Shaping a nanobody against Sm protein F

The starting design is a nanobody of 118 residues, modelled against the strands of Sm protein F from a basidiomycete fungus. All structures here are computed, and the effect of each substitution is inferred from the predicted interface rather than measured.

Target sequence: MSVQPVNPRPFLNDLTGKAVQVRLKWGLDYKGYLVSVDNYMNLQLANTEEFQNDKSNGALGEVFIRCNNVLWLKQSDDVPNQAKEEEMEQ

Starting design: EVQLVESGGGLVQPGGSLTLSCAASGSISSYNLLAWYRQAPGKKRELVAGIVRNGNTFYADSVKGRFTISRDNAKNSVYLQMNSLRAEDTAVYYCAVSSFSNGGRKHWGQGTLVTVSS

The predicted pose of the binder on its target:
Amino acid sequence: MSVQPVNPRPFLNDLTGKAVQVRLKWGLDYKGYLVSVDNYMNLQLANTEEFQNDKSNGALGEVFIRCNNVLWLKQSDDVPNQAKEEEMEQ
Amino acid sequence: EVQLVESGGGLVQPGGSLTLSCAASGSISSYNLLAWYRQAPGKKRELVAGIVRNGNTFYADSVKGRFTISRDNAKNSVYLQMNSLRAEDTAVYYCAVSSFSNGGRKHWGQGTLVTVSS
């Protein structure tokens, strides 16, 4: 019995413009809008907040996530607020 | 390399409306993201609205219900309709585009100033 490969690109492309949550293999979470998926399945998020152990590490704005670091990704209705006033980017 | 020119900024009273335009020097239909950002004095640049290739749109919570992003691929233009303007909407507004082929790197316009004041 053979299993047909599943192309995840249409699923990811359909999520562009939507709120998502991304869990990394080492336990970090990112919540934000999925804005693009490149040819290597890497992800660009906007309005992104980072979480560790269910605690916010702050708003990061735009984040680029390499596909090989992603444990799972799901659509979310819960997109965090942008950074508080006077928060600085790295 | 695409060039982006914003226009339509100006002085407007609270509760007023304004339409921003962004004219691109070339085709916008190939970009994965067309977006508006804004930057108020002393604050970091923040996302306001985006439209992705498939037509889905998204907005910052602070503008949802008041602002509408749209595009006209034939005119290579991106628009931001701003209604019910508030003082906190005062900022320089930037148009931006990005695509897979440049690694998601954004191209930015020069910005247009919106001042909401009585």

Residues are numbered sequentially along each chain, not by an antibody scheme. In the binder's CDR2, V52 and F58 cover target G17 and V35, while N54 and N56 hydrogen bond to the target backbone. In CDR1, N32 and L33 rest against target S36 and V35, respectively. In CDR3, F100 lies along target S36 to D38, and K106 forms a salt bridge with target E62. The framework adds hydrogen bonds from Y37 to target E62 and from the L47 backbone to target Q82.

Every substitution is in the binder. Each mutant is built on and compared with the baseline, meaning the best design so far.

Mutant 1 carries V52Y, replacing a valine that sits against target T16, G17 and V35. When V52Y is introduced, the predicted complex is much weaker. No reliable pose emerges, but a reasonable inference is that the aromatic ring is too large for the space valine fills.

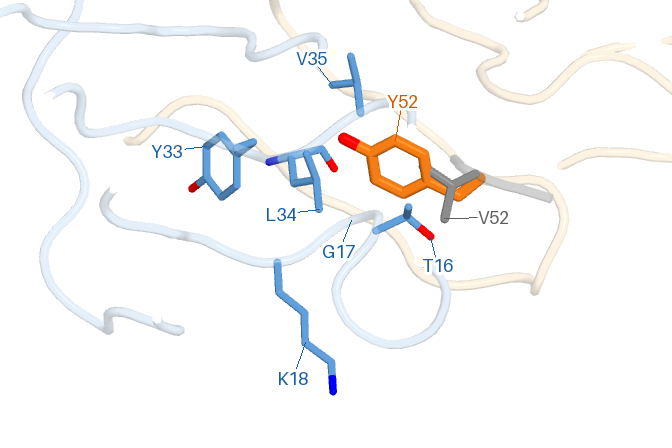
V52Y is laid onto the baseline pose near target T16, G17 and V35, with the old side chain gray, the new one orange and target residues blue. Each close-up shows one of several predicted models, with close polar atoms joined by dashes; the discussion ignores those that don't recur across predictions.

Mutant 2 changes the same valine, on the same patch, with V52N. Under this substitution, predicted affinity goes down sharply, and the binder's placement is again uncertain. Asparagine is close to valine in size but polar, so the site probably needs a nonpolar surface as well as a compact shape.

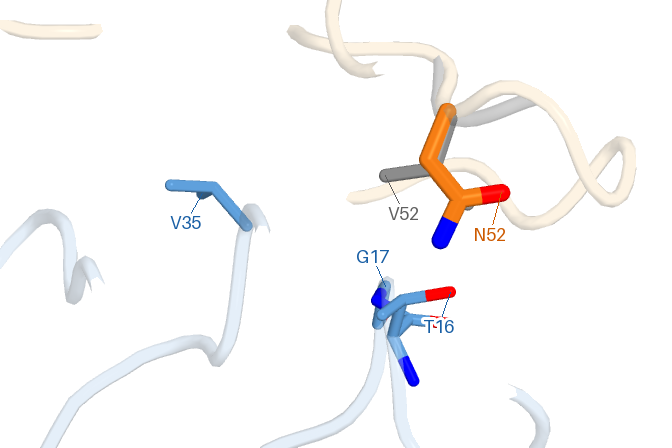
V52N is laid onto the baseline pose beside target T16, G17 and V35.

Mutant 3 combines L33I, V52A, F100D and G104T. L33 and V52 both touch target V35, F100 lies along target S36 to D38, and G104 grazes target Q44. If these substitutions were made, binding would be expected to suffer. There is no dependable pose to read. Alanine gives up nonpolar surface and aspartate brings a negative charge near target D38, so either could contribute.

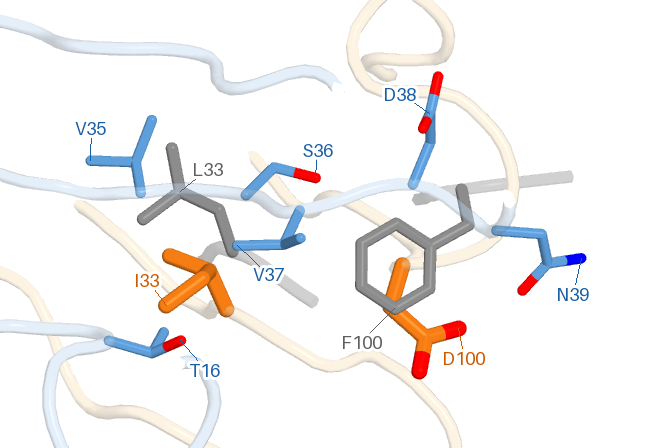
F100D and L33I are shown with target T16 and V35 to N39.

Mutant 4 carries V52L, S98A, F100L and G104N. It alters the valine over target G17, the phenylalanine over target V37, and two small residues that brush target Q44. As far as predicted binding goes, the set is highly detrimental. The binder finds no convincing position. Even leucine may be too large at position 52, though four simultaneous changes leave the cause open.

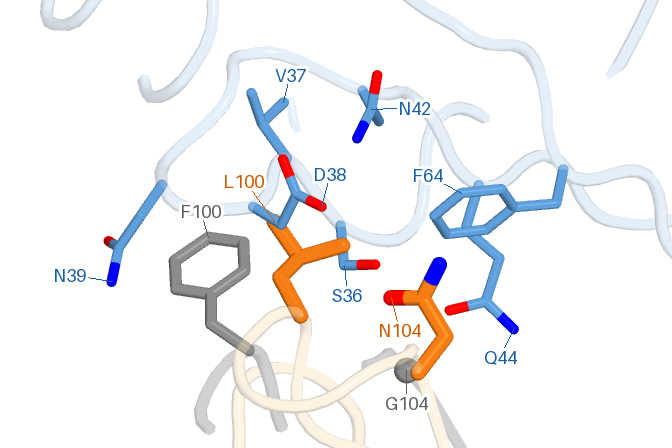
F100L and G104N are laid onto the baseline pose near target S36 to N39, Q44 and F64.

Mutant 5 combines N56L, F58G, Y59S and F100Y. N56 bonds to the backbone of target T16, F58 covers target G17, Y33 and V35, the Y59 backbone bonds to target Y33, and F100 meets target S36 to D38. When these are introduced, the modelled complex is far weaker, with no trustworthy pose. Removing both an aromatic ring and a hydrogen-bonding amide plausibly undermines CDR2. The starting design remains the baseline.

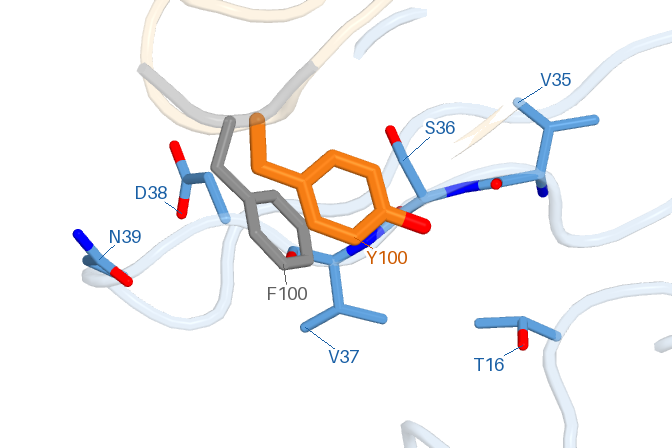
F100Y is laid onto the baseline pose beside target V35 to N39.

Mutant 6 carries R53S, S99G, F100L and K106S. R53 and S99 have no consistent partner, F100 lies on target S36 to D38, and K106 pairs with target E62. Under these substitutions, predicted affinity goes up, and all four enter the baseline.

L100 keeps the neighbours of the old ring and also reaches target L43, Q44 and F64, while its backbone hydrogen bonds to target S36 and Q44. G99 lightly touches those last two residues, S53 has no steady contact, and S106 only grazes target E62, so the salt bridge is gone. Binder N54 gains a bond to the backbone of target T16. Glycine may let the loop bend so that leucine settles more deeply. No single substitution can take the credit, however, and F100L was also present in mutant 4.

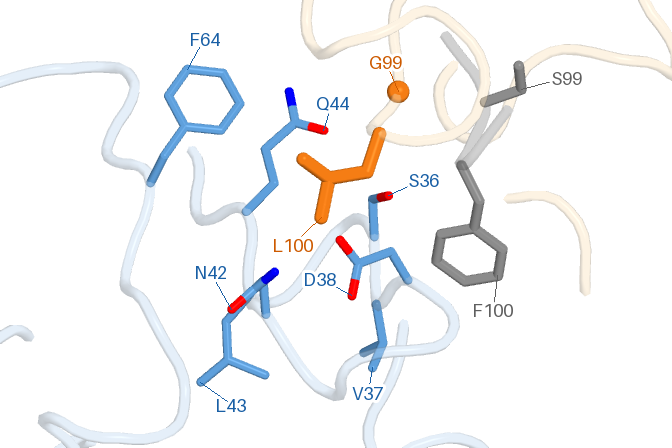
F100L and S99G are shown with target S36 to D38, N42 to Q44 and F64.

Mutant 7 makes the single substitution N32D. In the new baseline, N32 rests against target S36 and hydrogen bonds to it. If N32D were made, binding would be expected to improve, so it is carried forward. D32 keeps the same contacts, and binder L100 now also touches target N42. A carboxylate may accept a hydrogen bond from serine more strongly than an amide does, but the contacts alone do not settle the reason.

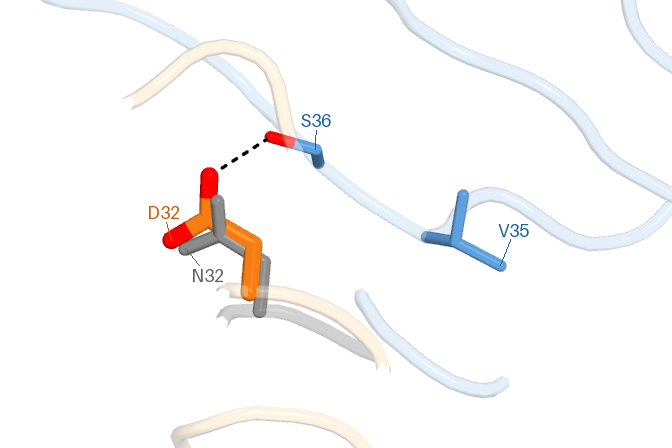
N32D is shown beside target V35 and S36.

Mutant 8 combines D32Y, L33Y, N54L and G99Y. D32 bonds to target S36, L33 touches target V35, N54 bonds to the backbone of target N13 and T16, and G99 skims target S36 and Q44. For predicted binding, this combination is strongly detrimental. No clear pose results. Three new tyrosines probably crowd the interface, and leucine cannot replace the hydrogen bonds of an asparagine side chain.

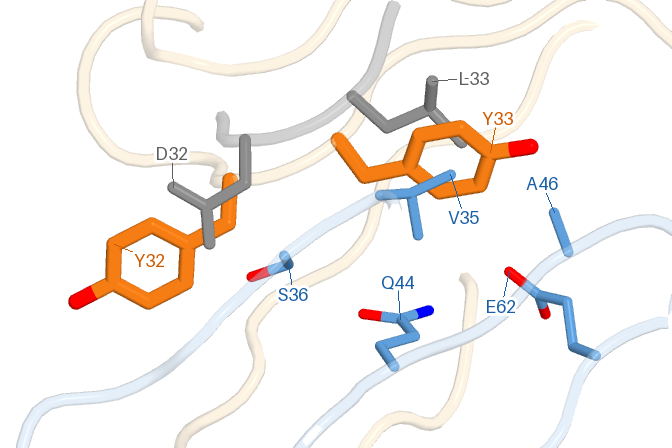
L33Y and D32Y are shown with target V35, S36, Q44 and E62.

Mutant 9 carries S98Y, L100K, G104D and S106T. S98 hydrogen bonds to target Q44, L100 fills the patch between target S36 and F64, and G104 and S106 lie at the edge of target E62. When these are introduced, the computed complex is much weaker. The binder shifts, and although Y98 still bonds to target Q44, K100 and D104 make no steady contact and T106 only brushes target E62. Binder N54 loses target N13, and binder F58 loses target V35. A likely cause is the charge at position 100, where the target offers partly nonpolar surroundings.

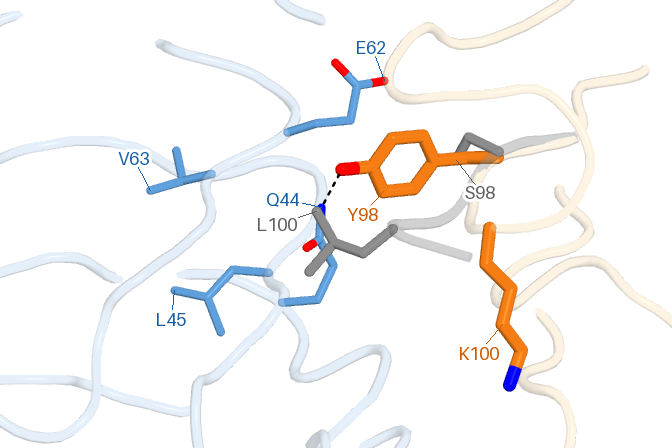
L100K and S98Y are shown near target Q44 and E62, with the baseline binder laid onto the new pose.

Mutant 10 carries D32K, reversing the charge of the residue bonded to target S36. Under D32K, predicted affinity falls steeply. Lysine still touches that serine but makes no hydrogen bond. The effect spreads, as binder F58 leaves target V35 and binder L100 loses both its bond to target S36 and its contact with target N42. Position 32 seems to suit a short hydrogen bond acceptor, which aspartate and asparagine both provide.

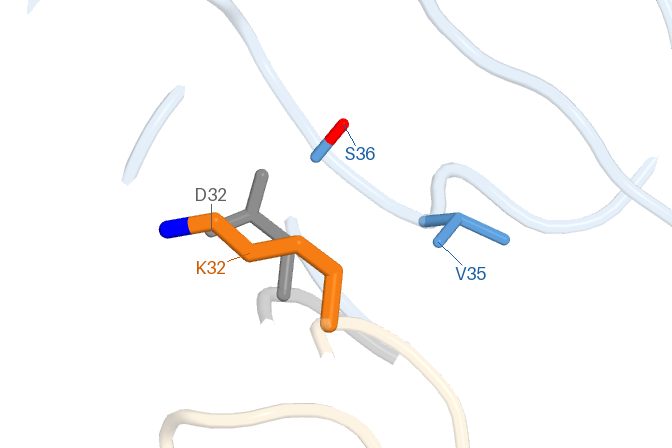
D32K is shown beside target V35 and S36.

Mutant 11 combines L33I, Y59F, L100Y and S101D. L33 touches target V35, the Y59 backbone bonds to target Y33, L100 spans the patch from target S36 to F64, and S101 grazes target S36. If these were made, binding would be severely compromised, according to the prediction. The binder adopts a different pose, in which I33 touches target T16 and V35 and F59 keeps the backbone bond. Y100 merely skims the surface, and D101 has no steady partner. Tyrosine probably cannot fit where leucine does.

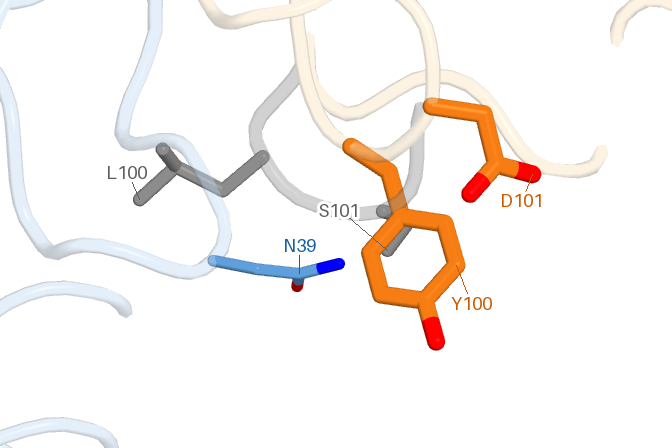
L100Y and S101D are shown near target N39, with the baseline binder laid onto the new pose.

Mutant 12 carries L33V, N54D, Y59F and S106A. On the target, the old residues meet V35, the backbone of N13 and T16, Y33 and, faintly, E62, in that order. As far as modelled binding goes, the set is very detrimental. The pose changes, and of the four only V33 holds its contact. Aspartate cannot donate hydrogen bonds to backbone carbonyls as asparagine can, which may be why an exchange favored at position 32 would be costly at position 54.

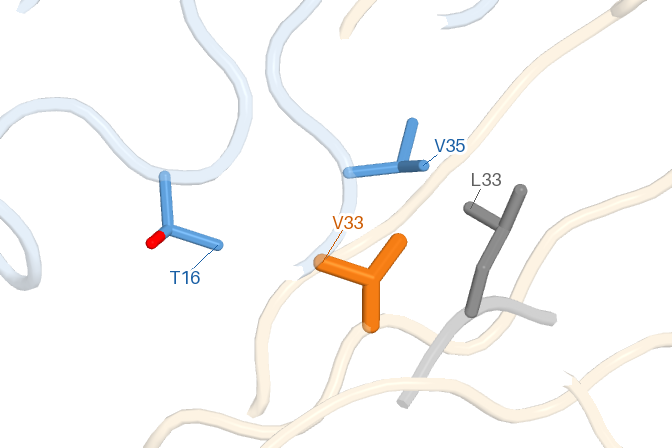
L33V is shown with target T16 and V35.

Mutant 13 makes the substitution G104I, at a glycine that only just reaches target E62 and F64. When G104I is introduced, the predicted complex is weaker. Isoleucine gains no lasting contact, so the contacts explain little. A branched side chain may restrict a loop shape that glycine allows.

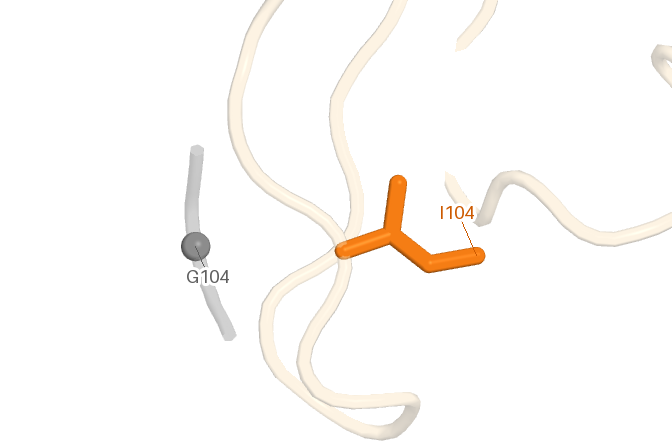
G104I is shown with the baseline binder laid onto the new pose and no target residue close enough to draw.

Mutant 14 combines N56L, F58V, S98Y and L100V. N56 and S98 hydrogen bond to target T16 and Q44, respectively, F58 covers target G17, Y33 and V35, and L100 reaches across to target F64. Under these substitutions, computed affinity drops a long way. The binder cannot be placed with confidence. Shrinking the main nonpolar contacts of CDR2 and CDR3 together probably loosens both loops.

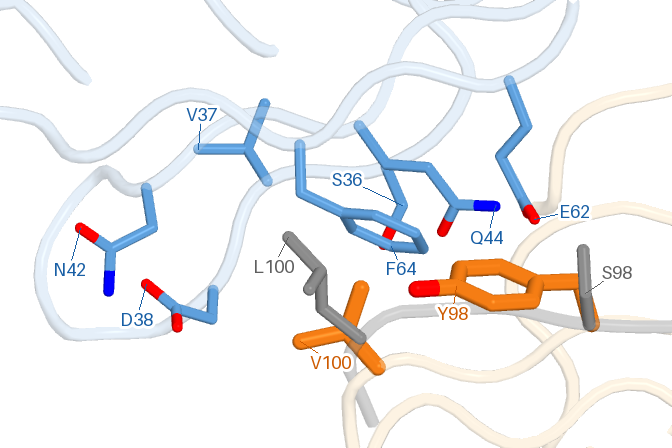
L100V and S98Y are laid onto the baseline pose near target S36 to D38, Q44, E62 and F64.

Mutant 15 carries S98K, replacing the serine bonded to target Q44. If S98K were made, binding would be expected to weaken greatly. K98 forms a salt bridge with target E62, but the pose shifts. Binder L100 gives up target S36 and picks up target V35, which binder F58 loses. The new charge pair appears to come at the cost of a better overall arrangement.

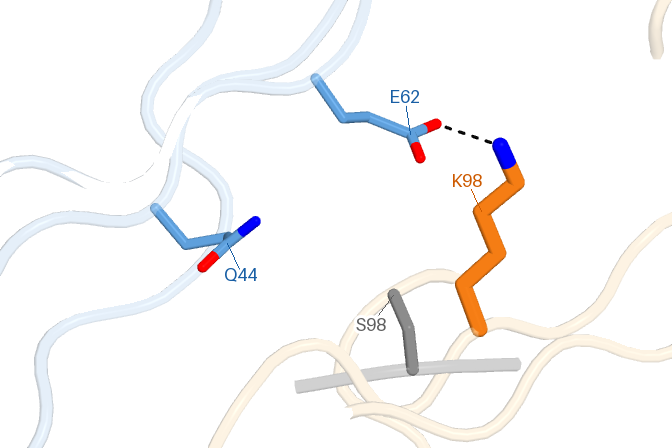
S98K is shown with target Q44 and E62.

Mutant 16 combines D32N, G99S, L100M and R105E. D32 bonds to target S36, G99 brushes target S36 and Q44, the L100 backbone bonds to both, and R105 has no regular partner. As far as predicted binding goes, the set is detrimental. M100 covers much of the leucine's patch but lacks its backbone bonds, and N32 touches target S36 without bonding. S99 grazes target Q44 and F64, while E105 stays unpaired. Binder N54 and F58 again lose target N13 and V35. Nonpolar coverage alone seems insufficient once the hydrogen bonds go.

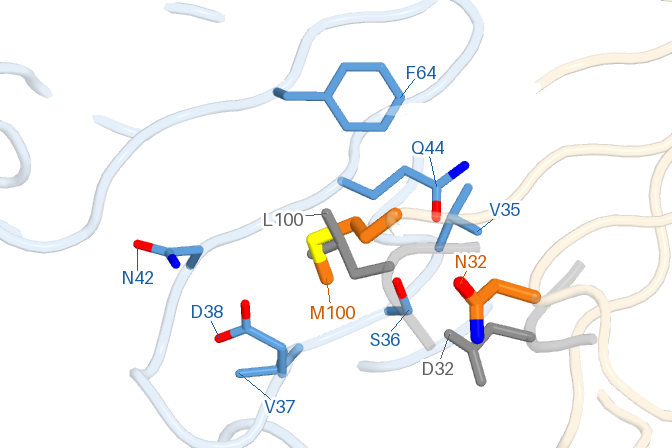
L100M and D32N are shown with target V35 to D38, N42, Q44 and F64.

The best design is therefore mutant 7, which carries N32D, R53S, S99G, F100L and K106S. It is predicted to bind far better than the starting design, although confidence in its modelled interface is only moderate.

Final design: EVQLVESGGGLVQPGGSLTLSCAASGSISSYDLLAWYRQAPGKKRELVAGIVSNGNTFYADSVKGRFTISRDNAKNSVYLQMNSLRAEDTAVYYCAVSGLSNGGRSHWGQGTLVTVSS

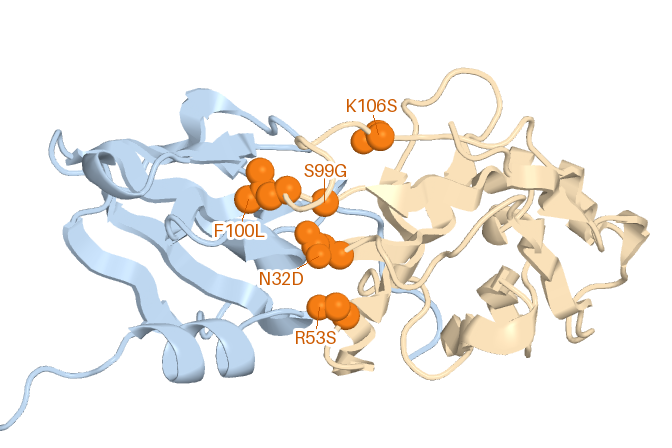
The whole final complex is shown with the target pale blue, the binder pale orange and the side chains that differ from the start as orange spheres.

The predictions favor a binder that holds two neighbouring patches. Around target T16, G17, Y33 and V35, they favor a compact nonpolar valine at binder position 52, supported by L33 and the ring of F58, with N54 and N56 bonding to the target backbone. Around target S36, Q44 and F64, they favor leucine at binder position 100 with its backbone hydrogen bonds intact, aspartate at 32, a small polar serine at 98, and glycines at 99 and 104. Single substitutions support the preferences at 32, 52, 98 and 104, while the others rest on contacts and combined changes.

The predictions argue against bulky or polar side chains at binder position 52, lysine at 32 or 98, isoleucine at 104, and probably charged or aromatic residues at 100. A salt bridge to target E62 appears dispensable, and keeping both patches seated seems to matter more.